Designing a nanobody against an antibiotic biosynthesis monooxygenase family protein

The target is an antibiotic biosynthesis monooxygenase family protein from Streptosporangiales, possibly a single domain of it: MIAVTRFTVPAEEAESFTGQARSVLTALETMPGHDGGRLARAMDDQDLWLMITEWEGAGFYRRALSNFEVRMAILPLMTYMINEPGAYEPV

The starting nanobody, numbered sequentially along its chain, is: EVQLVESGGGQVETGGSLRLSCQASGSQLDILFQAWFRQRPGKEREFVATIDDFGDEITYGSSVKGRFTISRDNAKSTVYLQMNSLKPEDTAVYYCYALSVEGRSWGQGTQVTVSS

Predicted complex (target, then binder):
Amino acid sequence: MIAVTRFTVPAEEAESFTGQARSVLTALETMPGHDGGRLARAMDDQDLWLMITEWEGAGFYRRALSNFEVRMAILPLMTYMINEPGAYEPV
Amino acid sequence: EVQLVESGGGQVETGGSLRLSCQASGSQLDILFQAWFRQRPGKEREFVATIDDFGDEITYGSSVKGRFTISRDNAKSTVYLQMNSLKPEDTAVYYCYALSVEGRSWGQGTQVTVSS
């Protein structure tokens, strides 16, 4: 299972956002079923960011997002998140 | 897709109370947690309160702890924010956010104005 979250982040907030996003990746990395994670910035749009994480299944991702420390790490990022589907099944 | 509608905003005097509601429609099984954020005039959105899907884990922002109470009614698919001892600094647009596996949703906001 692949989770994709995109963010719109003003350039002046990028360094703070990067630290917060890295904390989310670190918290997710400790969760059962975690199989990889990356943070990236769009090459042609400096305000556009991507977090991609991989999971053994959607249930593992759901349980990871229910973890208290994960939720607290996500809260500062929620206002930057783009409202779009983020859960994908590999084919 | 989850849709969220906030209501219950309005104008109230300092020391007064208001209760905000956030009603979810679409898919209730997908919501993992909900949060209230607010945007004060000229400020960025700030965290107010969060509650998980079972109502067991609740956290407040430091500026509202002890005055605001978040709760939920799963039968109505609604999350509430009871705001007591309101201050002029609480004047803001209040937004309800939800996170699900499919993504996140937020409402259009509801205005709260606290007069001195």

All structures and outcomes here are computed predictions, and none has been checked by experiment.

What happens with E102→N and R104→Q in the nanobody's CDR3 loop? Predicted binding is sharply reduced. In the starting design, E102 makes a backbone-to-backbone hydrogen bond with target G86, while R104 rests on target M81 and bonds to the backbone of target I82. The edited nanobody cannot be placed reliably, so its contacts offer no explanation.

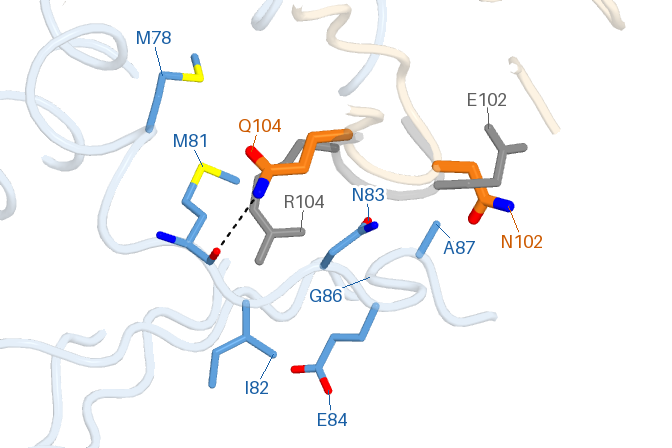
E102→N and R104→Q near target M81, I82 and G86, with old side chains gray, new ones orange and target residues blue. Here and below, any dashes link polar atoms that lie close in one sampled model; the text goes by what most predictions agree on, which may be fewer bonds.

How does the starting design respond to T59→F in CDR2 and S105→K in CDR3? Predicted binding is essentially unchanged, and neither edit is kept. Phenylalanine meets target M72 as threonine does, lysine sits more closely against target N83, and binder R104 gains a hydrogen bond to the backbone of target M78. Extra contact need not bring a benefit.

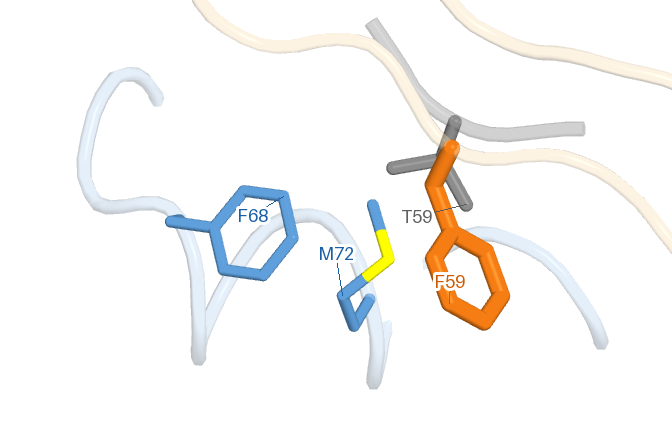
T59→F beside target F68 and M72.

What about T50→R and D53→G, both in CDR2? This design ranks far lower. The edits replace a small residue touching target L75 and an aspartate salt-bridged to target R62. A long, charged arginine may fit poorly beside leucine, and glycine cannot pair with a charge, but no reliable pose emerges to support either explanation.

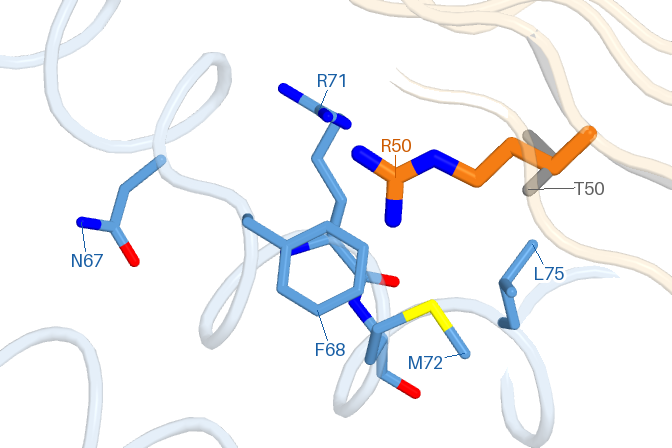
T50→R, laid onto the earlier design's pose, near target R71, M72 and L75.

Do F33→L in CDR1, T59→V, L99→V and R104→L help or hurt? Together they are expected to hurt. Binder positions 33 and 59 keep their partners, but the shorter V99 no longer reaches target L65 and I74. L104 lies against target M78 and M81, yet cannot replace arginine's hydrogen bond. Either loss could contribute.

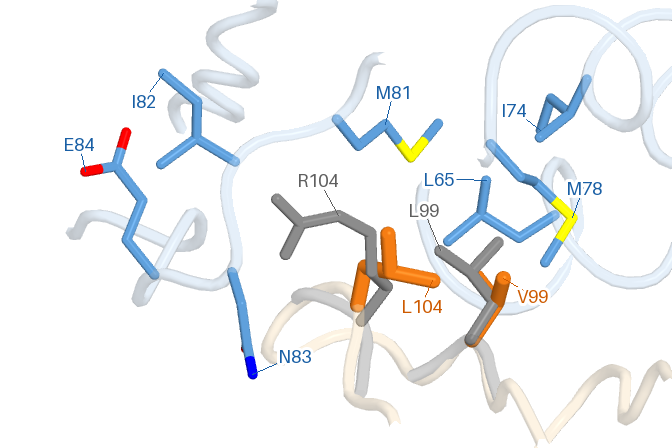
L99→V and R104→L among target L65, I74, M78 and M81.

What follows from shortening two CDR3 side chains with V101→A and E102→D? Predicted binding is reduced. Valine touches target Y61 and R62, whereas alanine reaches only the latter. D102 loses the backbone bond to target G86 and merely grazes that loop. Aspartate has the same backbone as glutamate, so the loss suggests that CDR3 shifts.

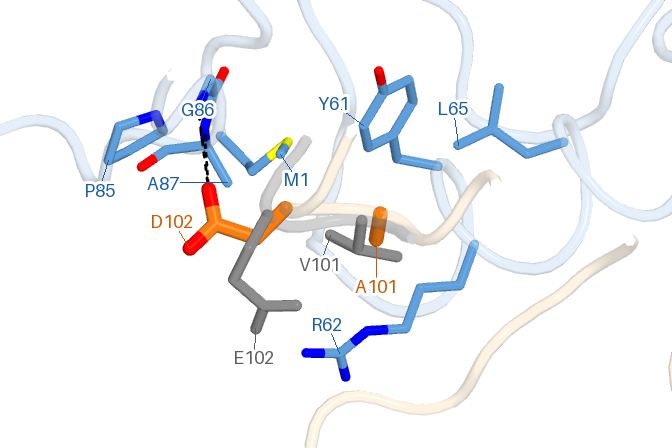
V101→A and E102→D near target Y61, R62 and G86.

How does a design with L32→V in CDR1 and V101→I fare? It ranks far higher and becomes the running best. V32 keeps leucine's contacts with target R62 and L65 and adds target S66, while I101 still meets target Y61 and R62. Nearby, the backbone of binder I31 bonds to target R62, and binder L99 gains target M78 and M81. One smaller and one larger hydrophobic side chain may seat both loops better, though their contributions cannot be separated.

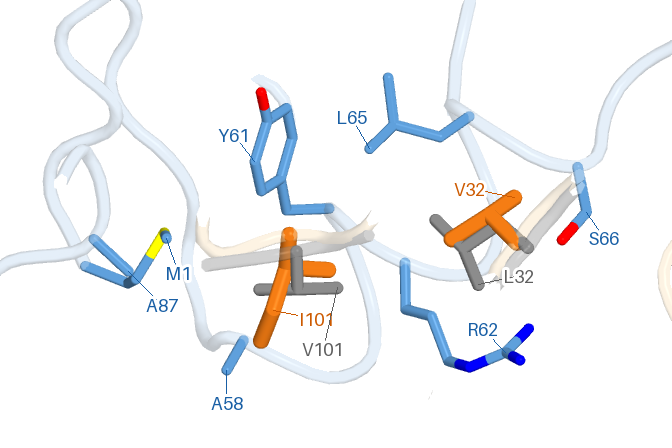
L32→V and V101→I against target Y61, R62, L65 and S66.

What do E102→N and R104→Q do on this new background? They are predicted to impair binding. N102 adds contacts along target P85 to A87, and Q104 matches arginine's bonds to the backbone of target M78 and M81. However, binder F37 and R45 leave target T79, and binder T50 leaves target L75, which may outweigh the local gains.

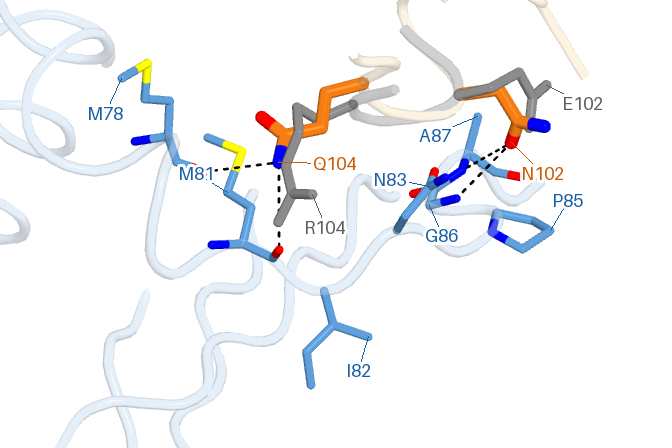
E102→N and R104→Q near target M78, M81 and P85 to A87.

Where do D52→E in CDR2 and Y97→F, E102→V and S105→R in CDR3 lead? The design ranks far below the running best. E52 moves against target R71 and V102 adds target A87, but F97, lacking tyrosine's hydroxyl, loses target T79. Other contacts with target L75 and M78 also disappear, suggesting a looser fit on this hydrophobic helix.

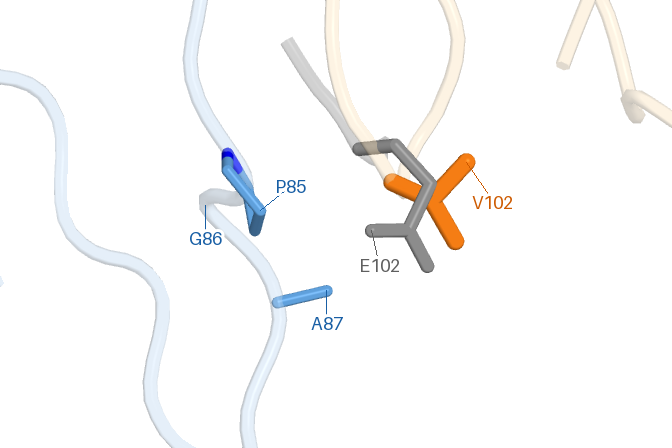
E102→V beside target P85, G86 and A87.

What if CDR3 takes G103→H with R104→Q? Predicted binding is greatly reduced. Glycine has no lasting partner, whereas histidine reaches target E84 and P85, and Q104 retains arginine's contacts. The cost may lie farther away, where binder F37 and Y97 lose target T79 and binder T50 loses target L75.

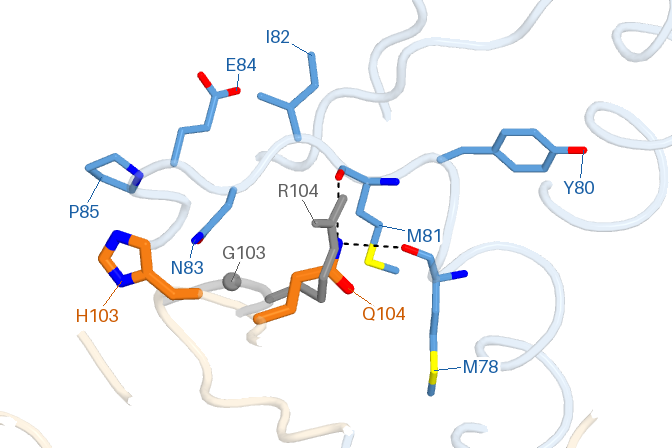
G103→H and R104→Q near target M81, N83, E84 and P85.

And what of L29→S in CDR1 with D52→V, E102→N and G103→H? Predicted binding is improved, and all four edits enter the running best. V52 rests against target R71, which aspartate only brushes. N102 keeps its backbone bond, lies against target P85 and A87, and adds hydrogen bonds to the backbone of target G86 and A87. Its amide can both donate and accept such bonds, which suits an exposed backbone. S29 and H103 make only glancing contact.

Meanwhile, binder R104 bonds to target T5 and Y61, and the backbone of binder D30 bonds to target R62, although binder D53's salt bridge and two contacts with target L75 are lost. No single edit can take the credit, but this is the first time N102 or H103 appears with R104 intact.

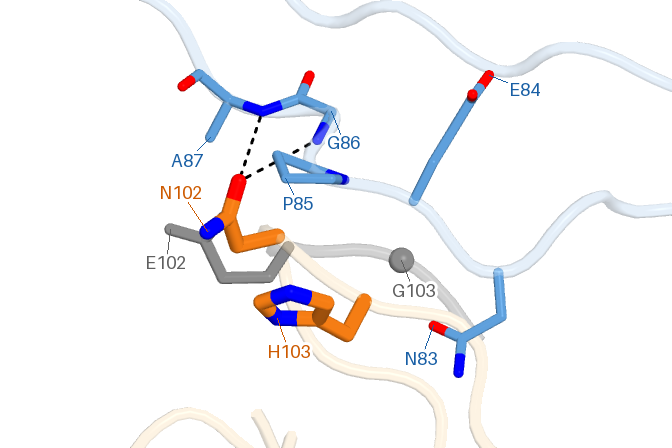
E102→N and G103→H along target N83 to A87.

What is the effect of V32→L, F33→Y, T59→A and R104→K? They are predicted to destabilize the complex considerably. Lysine keeps the positive charge but loses the bonds to target T5 and Y61, suggesting that arginine's broad tip matters. L32 trades target S66 for target R62, which loses both its bonds to the CDR1 backbone. Y33 and A59 keep the earlier partners.

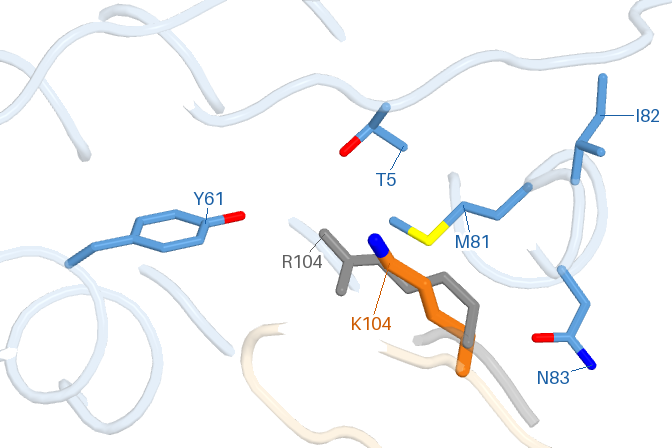
R104→K near target T5, Y61 and M81.

How does D30→E in CDR1 combine with R104→Q? The design ranks lower. E30 preserves the backbone bond to target R62. The shorter Q104 stays against target M81 and N83 but loses target T5 and Y61, making it the likelier cause.

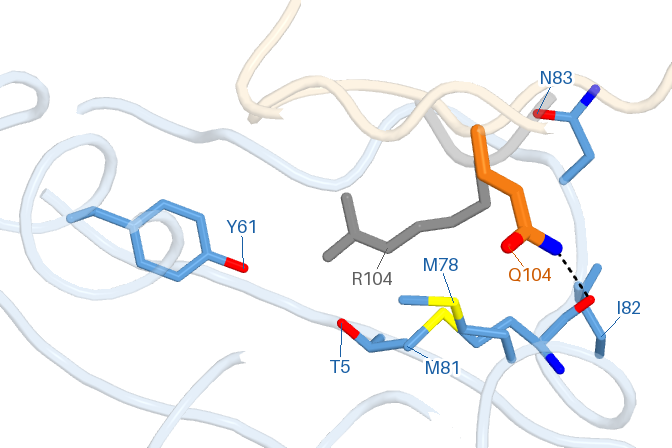
R104→Q near target T5, Y61, M81 and N83.

What if R104→Q comes with L99→I instead? This pair is expected to hurt as well. The bonds to target T5 and Y61 vanish again, and I99 loses leucine's contact with target L65 without finding another stable partner. Isoleucine is just as large but branches nearer the backbone, so shape may matter here.

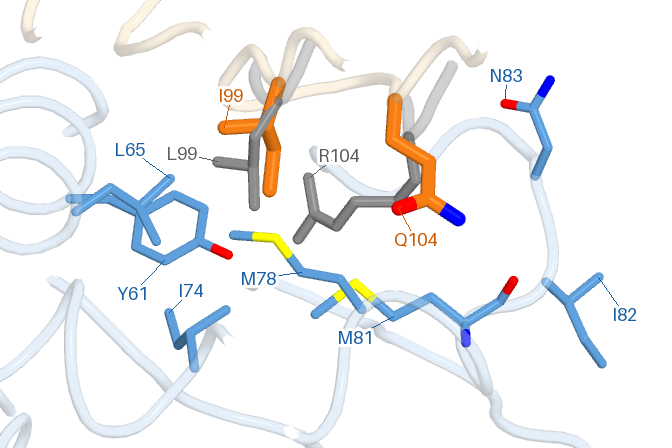
L99→I and R104→Q among target Y61, L65, I74 and M81.

How about N102→S with R104→Q? Predicted binding is reduced by a wide margin. Serine keeps only the backbone-to-backbone bond with target G86, giving up asparagine's other contacts along that loop. Q104 loses the bonds to target T5, Y61 and N83, so CDR3 appears to loosen at two points.

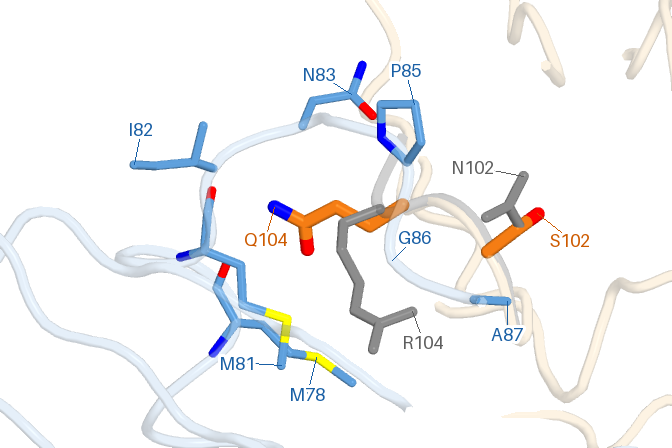
N102→S and R104→Q near target M81, N83, G86 and A87.

What comes of V32→P and Y97→S? They are predicted to impair binding severely. P32 keeps target L65 but loses target S66, and the neighboring backbone bonds to target R62 disappear, perhaps because proline constrains CDR1. Serine only skims target M78, where tyrosine makes firm contact. New salt bridges from binder D30 and D53 to target R62 do not compensate.

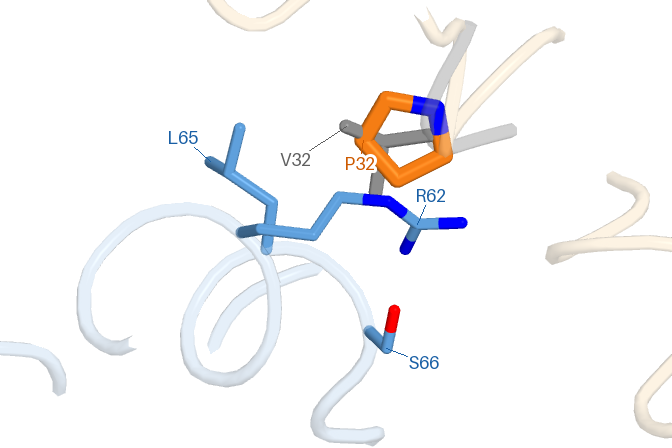
V32→P beside target R62, L65 and S66.

Where does a design with F33→Y, Y97→W, I101→V and R104→P land? It ranks far lower. W97 and V101 keep the old partners, but Y33 loses target M78. Proline retains contact with target M81 and none of arginine's hydrogen bonds. Binder N102 also loses much of its hold on the target loop, which suggests that CDR3 is distorted.

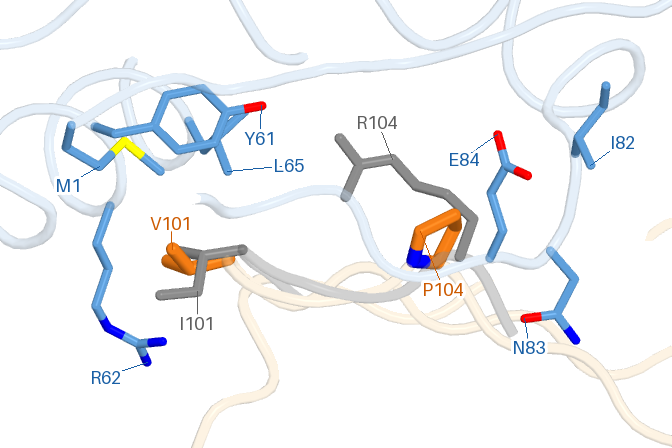
I101→V and R104→P near target Y61, R62 and N83.

What do I31→P in CDR1 and V52→A, F54→Y and T59→S in CDR2 bring? Predicted binding is reduced. P31 loses the backbone bond to target R62, and Y54 no longer rests on that residue. The smaller A52 scarcely reaches target R71, while S59 still meets target M72. The first three edits are therefore the likelier causes.

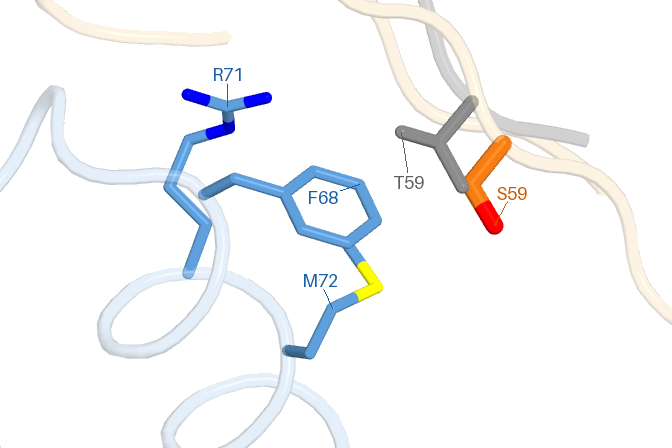
T59→S near target F68, R71 and M72.

The best design overall carries L29→S, L32→V, D52→V, V101→I, E102→N and G103→H. It ranks far above the start and has a confidently predicted interface: EVQLVESGGGQVETGGSLRLSCQASGSQSDIVFQAWFRQRPGKEREFVATIVDFGDEITYGSSVKGRFTISRDNAKSTVYLQMNSLKPEDTAVYYCYALSINHRSWGQGTQVTVSS

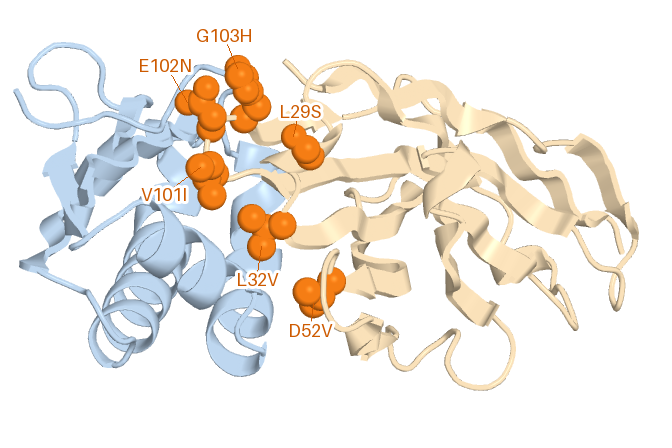
The final complex, with the target pale blue, the binder pale orange and side chains that differ from the start as orange spheres.

What does this target want from a binder? Because the edits come in groups, preferences at single positions are inferences. Against the target helix bearing Y61, R62 and L65, the predictions favor closely fitted hydrophobic side chains, namely binder V32, L99 and I101, with the backbone of binder D30 and I31 bonding to target R62. Along target R71 to T79, they favor a largely aromatic surface of binder F33, F37, F47, Y97 and W106, with binder V52 and a salt bridge from binder E57 at target R71. In CDR3, they favor asparagine at 102, bonding to the backbone of target G86 and A87, together with arginine at 104, reaching target T5 and Y61.

The predictions argue most consistently against replacing binder R104, since every design that does so ranks lower. They also disfavor designs with proline at binder positions 31 or 32, or with shortened side chains at 97, 99 or 101. New contacts alone are a poor guide, as they often come with losses elsewhere in the interface.